# Tuning a helical minibinder against a sea anemone TRIM3-like protein

A phenylalanine sits in the middle of this site, on a helix flanked by leucines and a methionine from another helix, with a small patch of strands and loops off to one side. It belongs to the tripartite motif-containing protein 3-like of Actinia tenebrosa, and the sequence used may be just one domain of that protein.

Target: MAALKSLKDITDTFEEQLTCSLCLDVFTQPKTLSCLHSYCTRCIAQWYHTSGNQGGNRMDCPTCKTTIVVPDGDPSKLPSSFYLDSLLDLLHGMKSQANQPVLPHCVSCEQPRVLVAFCQQCNGLICEDCFNAHKT

Starting binder, 91 residues: MKKQIKMIKKLLKQIEKIAKNNGEIKDIVKLLEQIKEVLENDPKFAKVQKDLIDLLKNGQVTITTIILVVKLTIKILKRRLRIREHRRRHN

The predicted pose of the binder on its target:
Amino acid sequence: MAALKSLKDITDTFEEQLTCSLCLDVFTQPKTLSCLHSYCTRCIAQWYHTSGNQGGNRMDCPTCKTTIVVPDGDPSKLPSSFYLDSLLDLLHGMKSQANQPVLPHCVSCEQPRVLVAFCQQCNGLICEDCFNAHKT
Amino acid sequence: MKKQIKMIKKLLKQIEKIAKNNGEIKDIVKLLEQIKEVLENDPKFAKVQKDLIDLLKNGQVTITTIILVVKLTIKILKRRLRIREHRRRHN
């Protein structure tokens, strides 16, 4: 259906903005380096160990090669990105909503309708007919 | 970019107010058109707004989803601004 494709295109646009360049997937437990490049915790830890850092207190950023201090030689102690976590929470919420039926149902009459207003009493979106009936 | 973010945040507040007060979807469409105009120089996010408007006009997206999409847009723009300001300080 065209609506499912449009919703997928929207979510794909946001996922592109939230993709780790090391695993090419949406961030999981992102860390943000002092150079502001971000990676999954697992990905940056693997980079640290693979790049010959041998327990040292530093590594090079995979993207820009800036020298990054690794606290106590432990990449899990790199700063967590609460900002990216909040973005991921919003993305998850949006994708959860996209799993709803393509044509939404009026919460009052329970039929697939064009929804025109939110009704506090019904705690949801309602169609024009139900909106007008609730006003009367 | 900073002016864009401020304008979109203001428009989002109006969308949320309309949703809370049993407002009409046509008024939300007008606000989304304004957000699209603010984003005219960002083709991917302008397209997101266009797709959102079309879905809303056809009753194929919830207001909750619209609010989430606009919030995501704002946060991504704020992250871009932080990165841009960081790079300027390191020139």

That phenylalanine is target F14. Below, mutated positions always belong to the binder, and the residues they touch belong to the target. Nothing was measured: the structures were computed, and every effect is a prediction drawn from their interfaces. Each step was built on the best design so far and compared with it.

## The first helix and the loops near the target's strands

Step 1 was K3R, at a lysine in the first helix that had no stable contact with the target. Predicted binding was unchanged. The arginine found no partner either, as one might expect when swapping positive residues outside the interface, and K3 stayed.

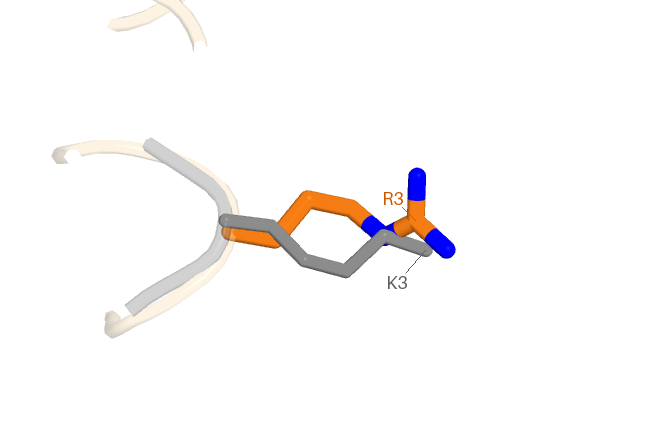
K3R, with no target residue near enough to draw; close-ups show the old side chain in gray, the new one in orange and target residues in blue. Here and below, any dashes link polar atoms that lie close in one sampled model; the discussion ignores those that don't recur across predictions.

Step 2, E24R, reversed the charge of a loop residue that only grazed target F131. This improved predicted binding and was carried forward. The arginine formed a salt bridge with E128 and lay against F131, while binder H86, far away, gained a hydrogen bond to the S34 backbone. A long, positive side chain probably suits this pairing of an acid and an aromatic ring, even with the target's positive K135 close by.

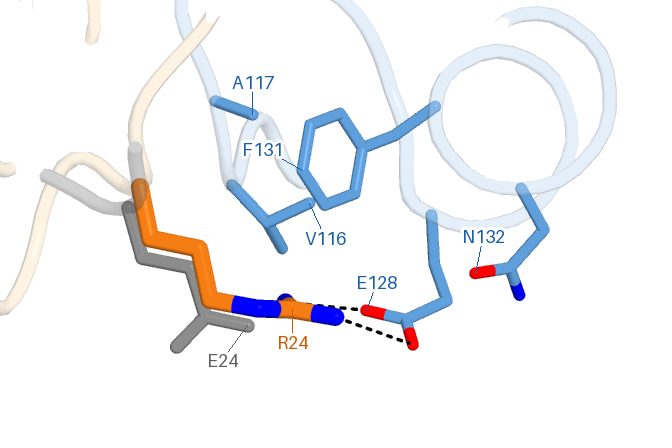
E24R with target V116, A117, E128, F131 and N132.

In the loop before the fourth helix, T62 hydrogen-bonded to target Q97. Step 3 tried T62A, and predicted binding was reduced. Alanine has no hydroxyl and made no lasting contact, so the missing hydrogen bond is the likely cause. The threonine was kept.

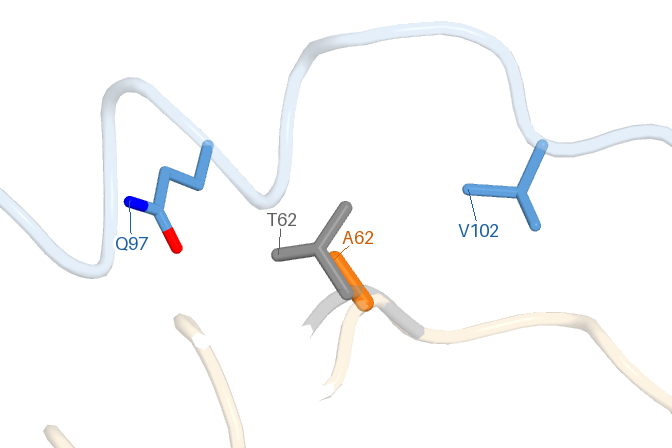
T62A with target Q97 and V102.

## The fourth helix and the hydrophobic core

Step 4 combined V61E/L72S/R87H. L72 had been nestled among target F14, L87, L90, L91 and M94, whereas V61 only brushed L7, V102 and L125, and R87 brushed H37. Predicted binding was sharply reduced, and the set was dropped.

S72 retained only F14, E61 stayed marginally in touch with L7, and H87 hydrogen-bonded to the C35 backbone. A small polar residue in that greasy groove is the obvious suspect, but a new charge at 61 near hydrophobic residues could also have hurt.

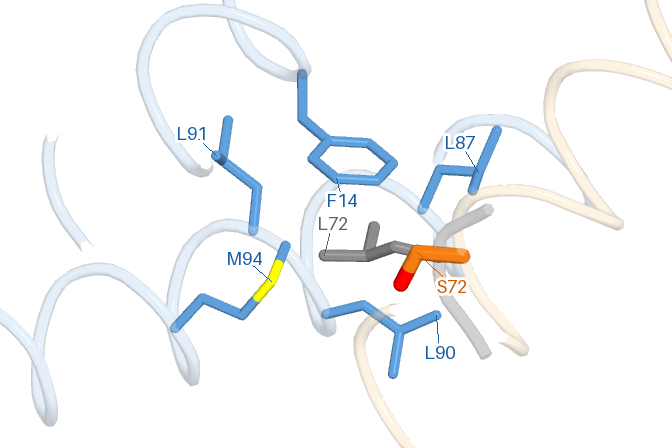
L72S with target F14, L87, L90, L91 and M94.

Step 5 made K75R. The lysine had rested on target Y83, L87 and L90, with its own backbone hydrogen-bonded to Y83. The swap reduced predicted binding and was discarded. Arginine gained a hydrogen bond to S86 but kept only L87 of the old partners, and binder L72 lost M94. Lysine's slim hydrocarbon stem seemingly fitted this surface better than a broad guanidinium group.

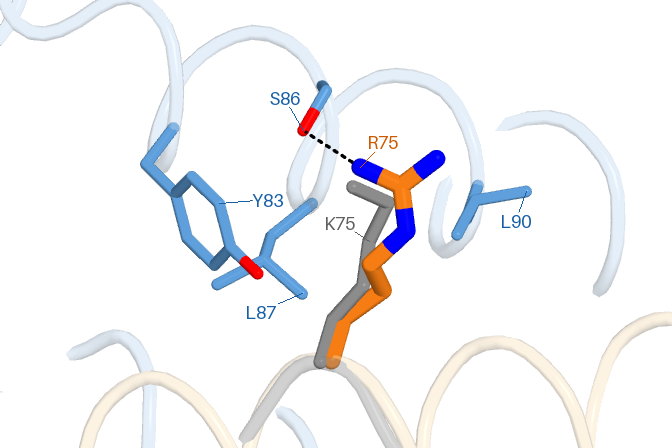
K75R with target Y83, S86, L87 and L90.

## Around the strand at V116 to C119

R24K/I25V/R82M came in step 6. R24 had been holding E128 and F131, and R82 lay on L36. I25 covered L115, V116, A117 and L125 and shared a backbone hydrogen bond with V116. Predicted binding came out about the same, so none was adopted.

K24 lost the salt bridge, V25 kept the backbone bond but touched only V116 and A117, and M82 moved to Y83. Either the losses were cheap or the methionine offset them. The salt bridge at 24 was evidently not indispensable in this combination.

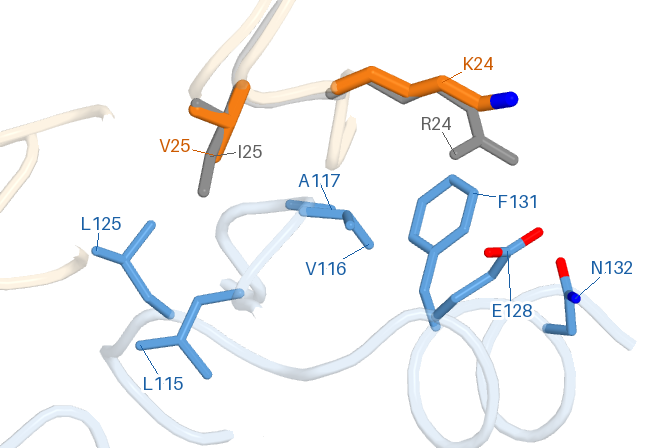
I25V and R24K with target L115, V116, A117, L125, E128, F131 and N132.

Step 7 was N22S, at a loop asparagine that leaned on target C119 and hydrogen-bonded to the Q120 backbone. Predicted binding improved, making this the best design so far. Serine made the very same contacts, so they do not explain the gain. Perhaps the shorter side chain made that bond with less strain.

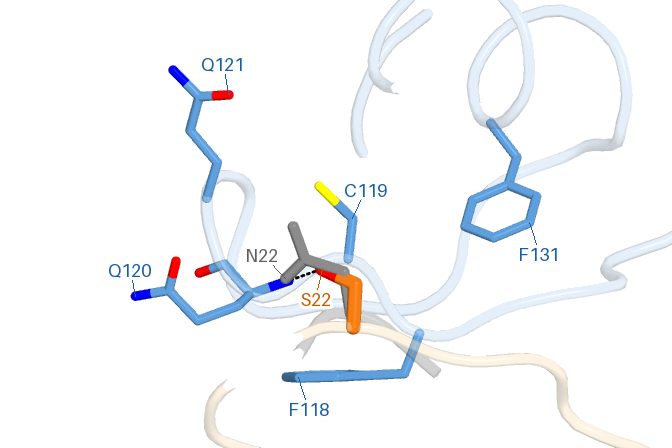
N22S with target F118, C119, Q120, Q121 and F131.

Step 8 tried R24K/L56F/N58D. Besides the arginine on E128 and F131, it replaced two residues with only glancing contacts, L56 to L125 and N58 to P104. Together the mutations reduced predicted binding and were set aside.

K24 held F131 without the salt bridge, F56 settled against L125, and D58 remained at the fringe of P104. Binder L52 and V69 both lost I10. Since R24K had been tolerated in step 6, the other two mutations may have mattered, though none was isolated.

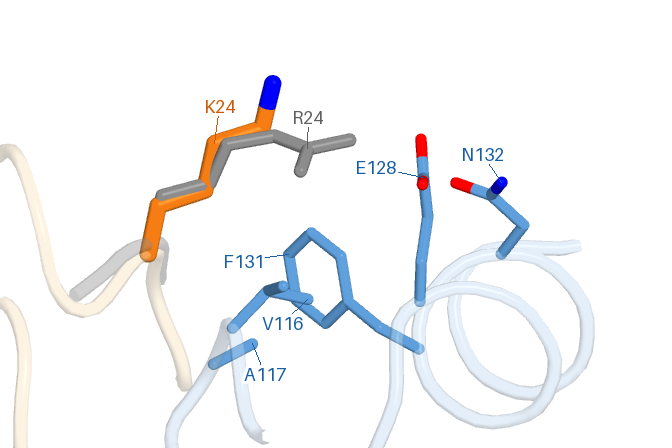
R24K with target V116, A117, E128, F131 and N132.

## The polar rim

In the third helix, K47 formed a salt bridge with target D9. Step 9, K47D, left predicted binding essentially unchanged. The aspartate had no regular partner, which suggests the bridge had been worth little, as is common for ion pairs exposed to water. K47 remained.

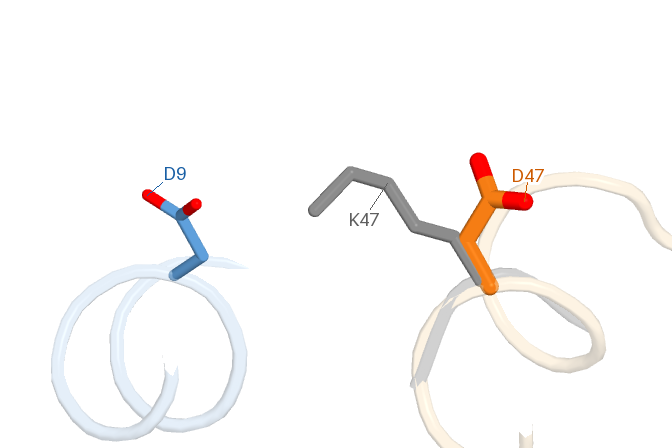
K47D with target D9.

Step 10 put R87K near the binder's C-terminus, where the arginine was now hydrogen-bonded to target H37. There was no real change in predicted binding. Lysine let go of H37, so this outlying bond probably contributed little, and the mutation was not taken up.

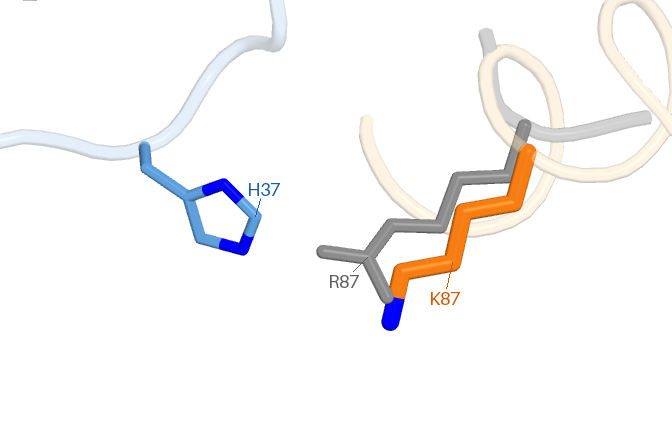
R87K with target H37.

## The I10 and F14 face and its neighboring loop

Step 11 brought together A19V/D51Q/L72I. A19 had barely reached target F118 and Q120, D51 lay on I10 near the like-charged D9, and L72 touched F14, L90, L91 and M94. The trio improved predicted binding, and all three were carried forward.

V19 now pressed against F118. Q51 kept I10 and hydrogen-bonded to D9, while I72 stayed in the groove, trading L91 for L87. Binder I63 also picked up L125, although V48 lost F14 and L52 lost I10. Fuller hydrophobic contact and relief of charge repulsion are both plausible reasons, but no single mutation can claim the credit.

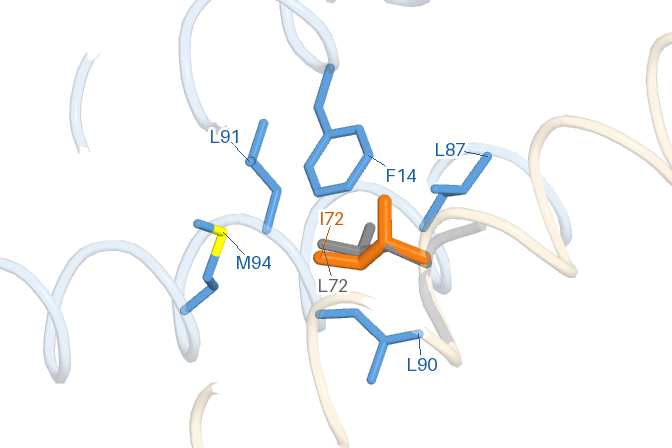
L72I with target F14, L87, L90, L91 and M94.

V69A, step 12, trimmed a valine that touched target I10, F14 and M94. Predicted binding held steady, and the valine was retained. Alanine still reached F14 and M94, while binder V48 regained F14, L52 regained I10 and L56 closed on L125. Those neighbors may have made up for the lost bulk.

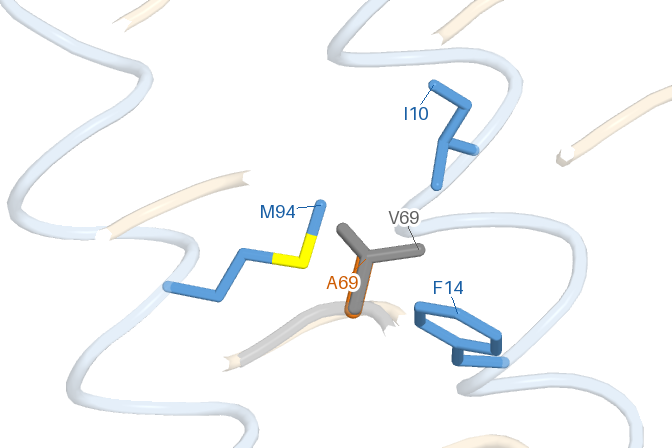
V69A with target I10, F14 and M94.

Step 13 was G59V, at a loop glycine lying just within reach of target V102, L103, P104, L115 and L125. It caused a large reduction in predicted binding and was rejected. The valine made no stable contact, and the damage spread: binder S22 lost C119, and I25 lost L115 and A117. Glycine probably allowed a close approach or a backbone turn that a branched side chain could not, so its faint contacts understated its role.

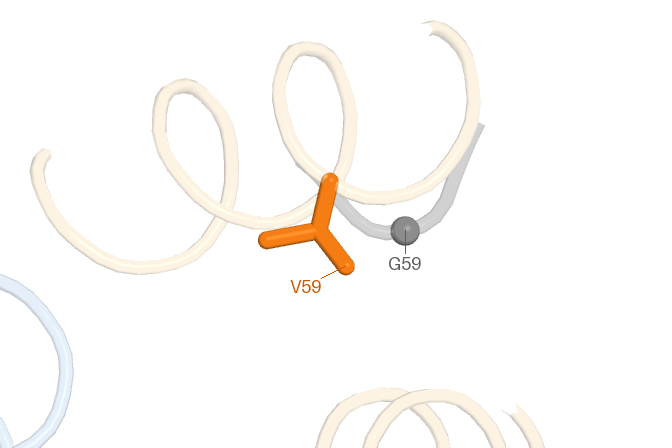
G59V, with the old binder laid onto the new pose and no target residue close enough to be drawn.

Step 14 enlarged a residue resting on target I10 and T13 with V48I. Predicted binding was unchanged, and V48 stayed. Isoleucine added F14 and binder K44 gained T13, but F45 lost F14 and Q51 lost its bond to D9. The extra carbon seems to have merely redistributed contacts.

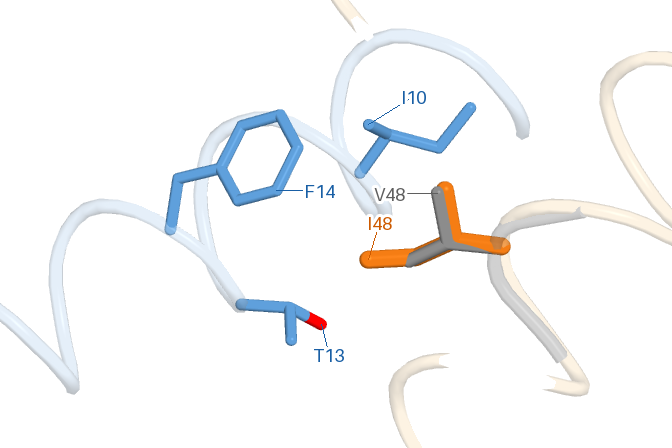
V48I with target I10, T13 and F14.

## Around E16, Q17 and the outer patches

Binder R80 hydrogen-bonded to target Q17 until step 15 made it R80L. Reduced predicted binding followed, so the arginine was kept. Leucine hardly reached Q17, and S22 lost C119, although R79 gained a bond to the Q17 backbone and V48 touched F14. The glutamine's amide likely favors a long polar partner here.

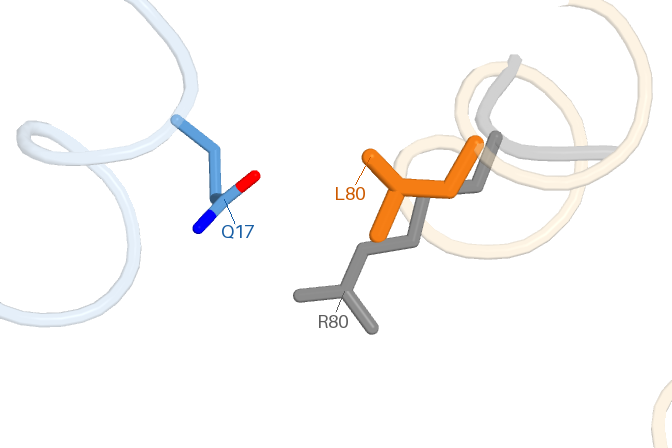
R80L with target Q17.

Step 16 tested R24E/K44M/L52Y. R24 had its salt bridge to E128 and its contact with F131, K44 had a salt bridge to E16, and L52 just skimmed I10. Predicted binding was greatly reduced, and the combination was abandoned.

E24 had no stable partner, M44 lay on T13 and Q17, and Y52 still only skimmed I10. Near position 24, binder V19 lost F118, and S22 lost both C119 and Q120. Repulsion from E128 may have loosened this whole loop, in keeping with step 2, though the other mutations could have contributed.

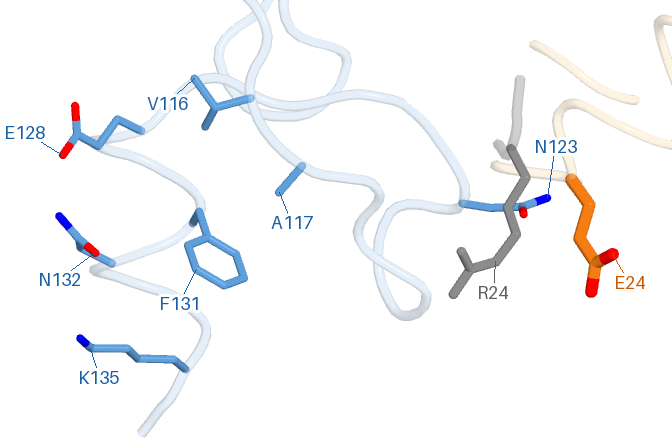
R24E with target V116, A117, N123, E128, F131, N132 and K135.

In step 17, H86Y replaced a histidine lying against target C35 and L36. It made no appreciable difference to predicted binding and was not kept. Tyrosine touched the same residues, suggesting that either ring could cover this patch.

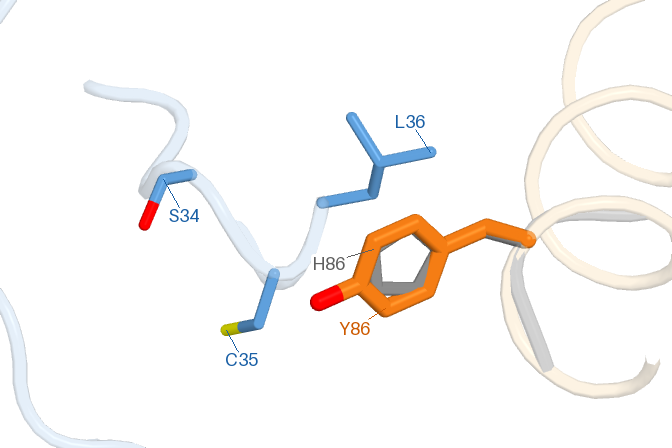
H86Y with target S34, C35 and L36.

Step 18, L56V, shortened a leucine in light contact with target L125. Predicted binding was reduced, and L56 was left in place. Valine lost that touch and S22 lost C119, despite gains by V48 on F14 and L68 on L90. Such modest shifts explain little. Leucine's shape may help support the binder's own fold, which would also fit the phenylalanine in step 8 touching L125 with no net benefit.

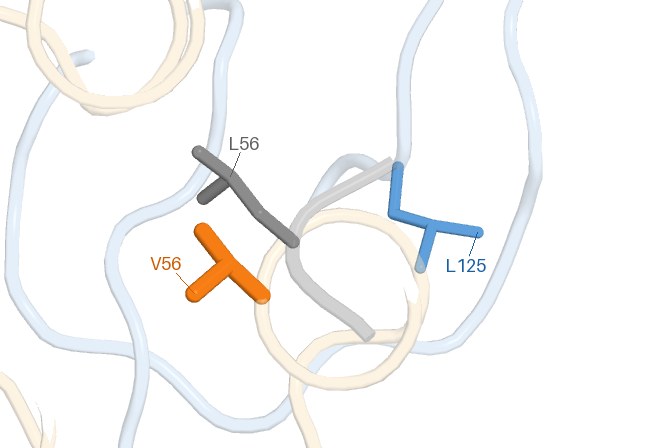
L56V with target L125.

Step 19 reversed a charge with K44E, at the lysine paired with target E16. Predicted binding stayed about level, and the mutation was not adopted. The glutamate sat near E16 with a like charge at no evident cost, so this bridge was probably dispensable, and its loss is an unlikely explanation for step 16.

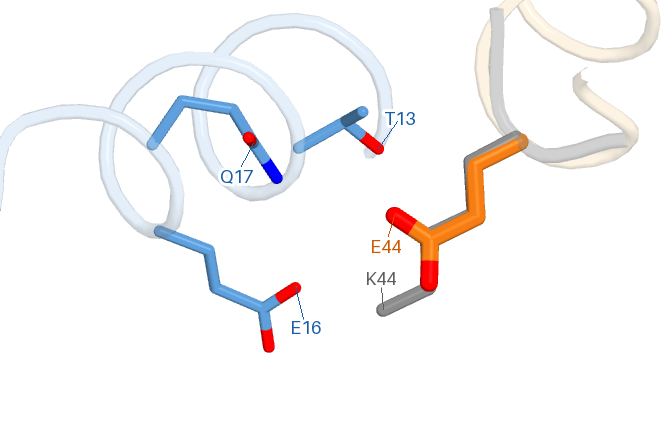
K44E with target T13, E16 and Q17.

## What the target wants

The best design overall came from step 11 and carried A19V/N22S/E24R/D51Q/L72I. Its predicted binding was greatly improved over the start, and its interface was modelled with confidence.

Final binder: MKKQIKMIKKLLKQIEKIVKNSGRIKDIVKLLEQIKEVLENDPKFAKVQKQLIDLLKNGQVTITTIILVVKITIKILKRRLRIREHRRRHN

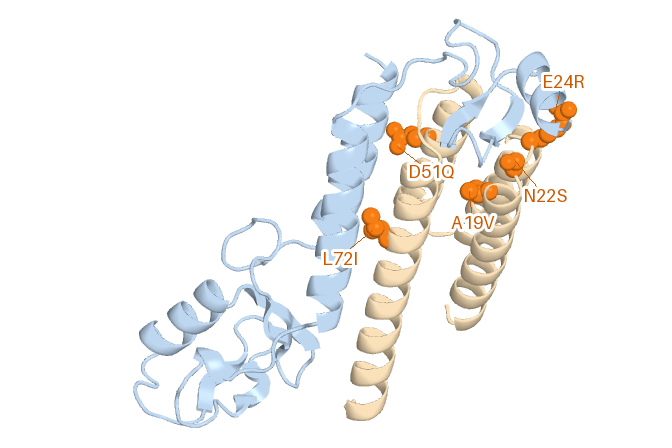
The whole final complex, with the target in pale blue, the binder in pale orange and side chains that differ from the start as orange spheres.

The predictions favor a hydrophobic core over target I10, F14, L87, L90 and M94, supplied by binder F45, V48, L68, V69, I72 and I76. Leucine or isoleucine suited position 72, while 48 and 69 tolerated small changes in size. F45, L68 and I76 were never mutated, so their roles rest on contacts alone. Beside the core, lysine was preferred to arginine at 75, and polar partners were favored for target Q97 and Q17, namely T62 and R80.

At the target's strands, the predictions favor serine at binder 22 and arginine over glutamate at 24, facing E128 and F131, with I25 pairing its backbone with V116. V19 against F118 and a neutral Q51 beside D9 were also in the best design, though supported only as a group with I72. Binder G59 and L56 appear worth preserving despite their faint contacts.

The predictions argue against valine at 56 or 59, an acid at 24, hydrophobic replacements for T62 or R80, and probably a small polar residue at 72. They showed little to gain from the mutations tried singly at 3, 44, 47, 86 and 87, where even breaking a salt bridge left predicted binding unchanged.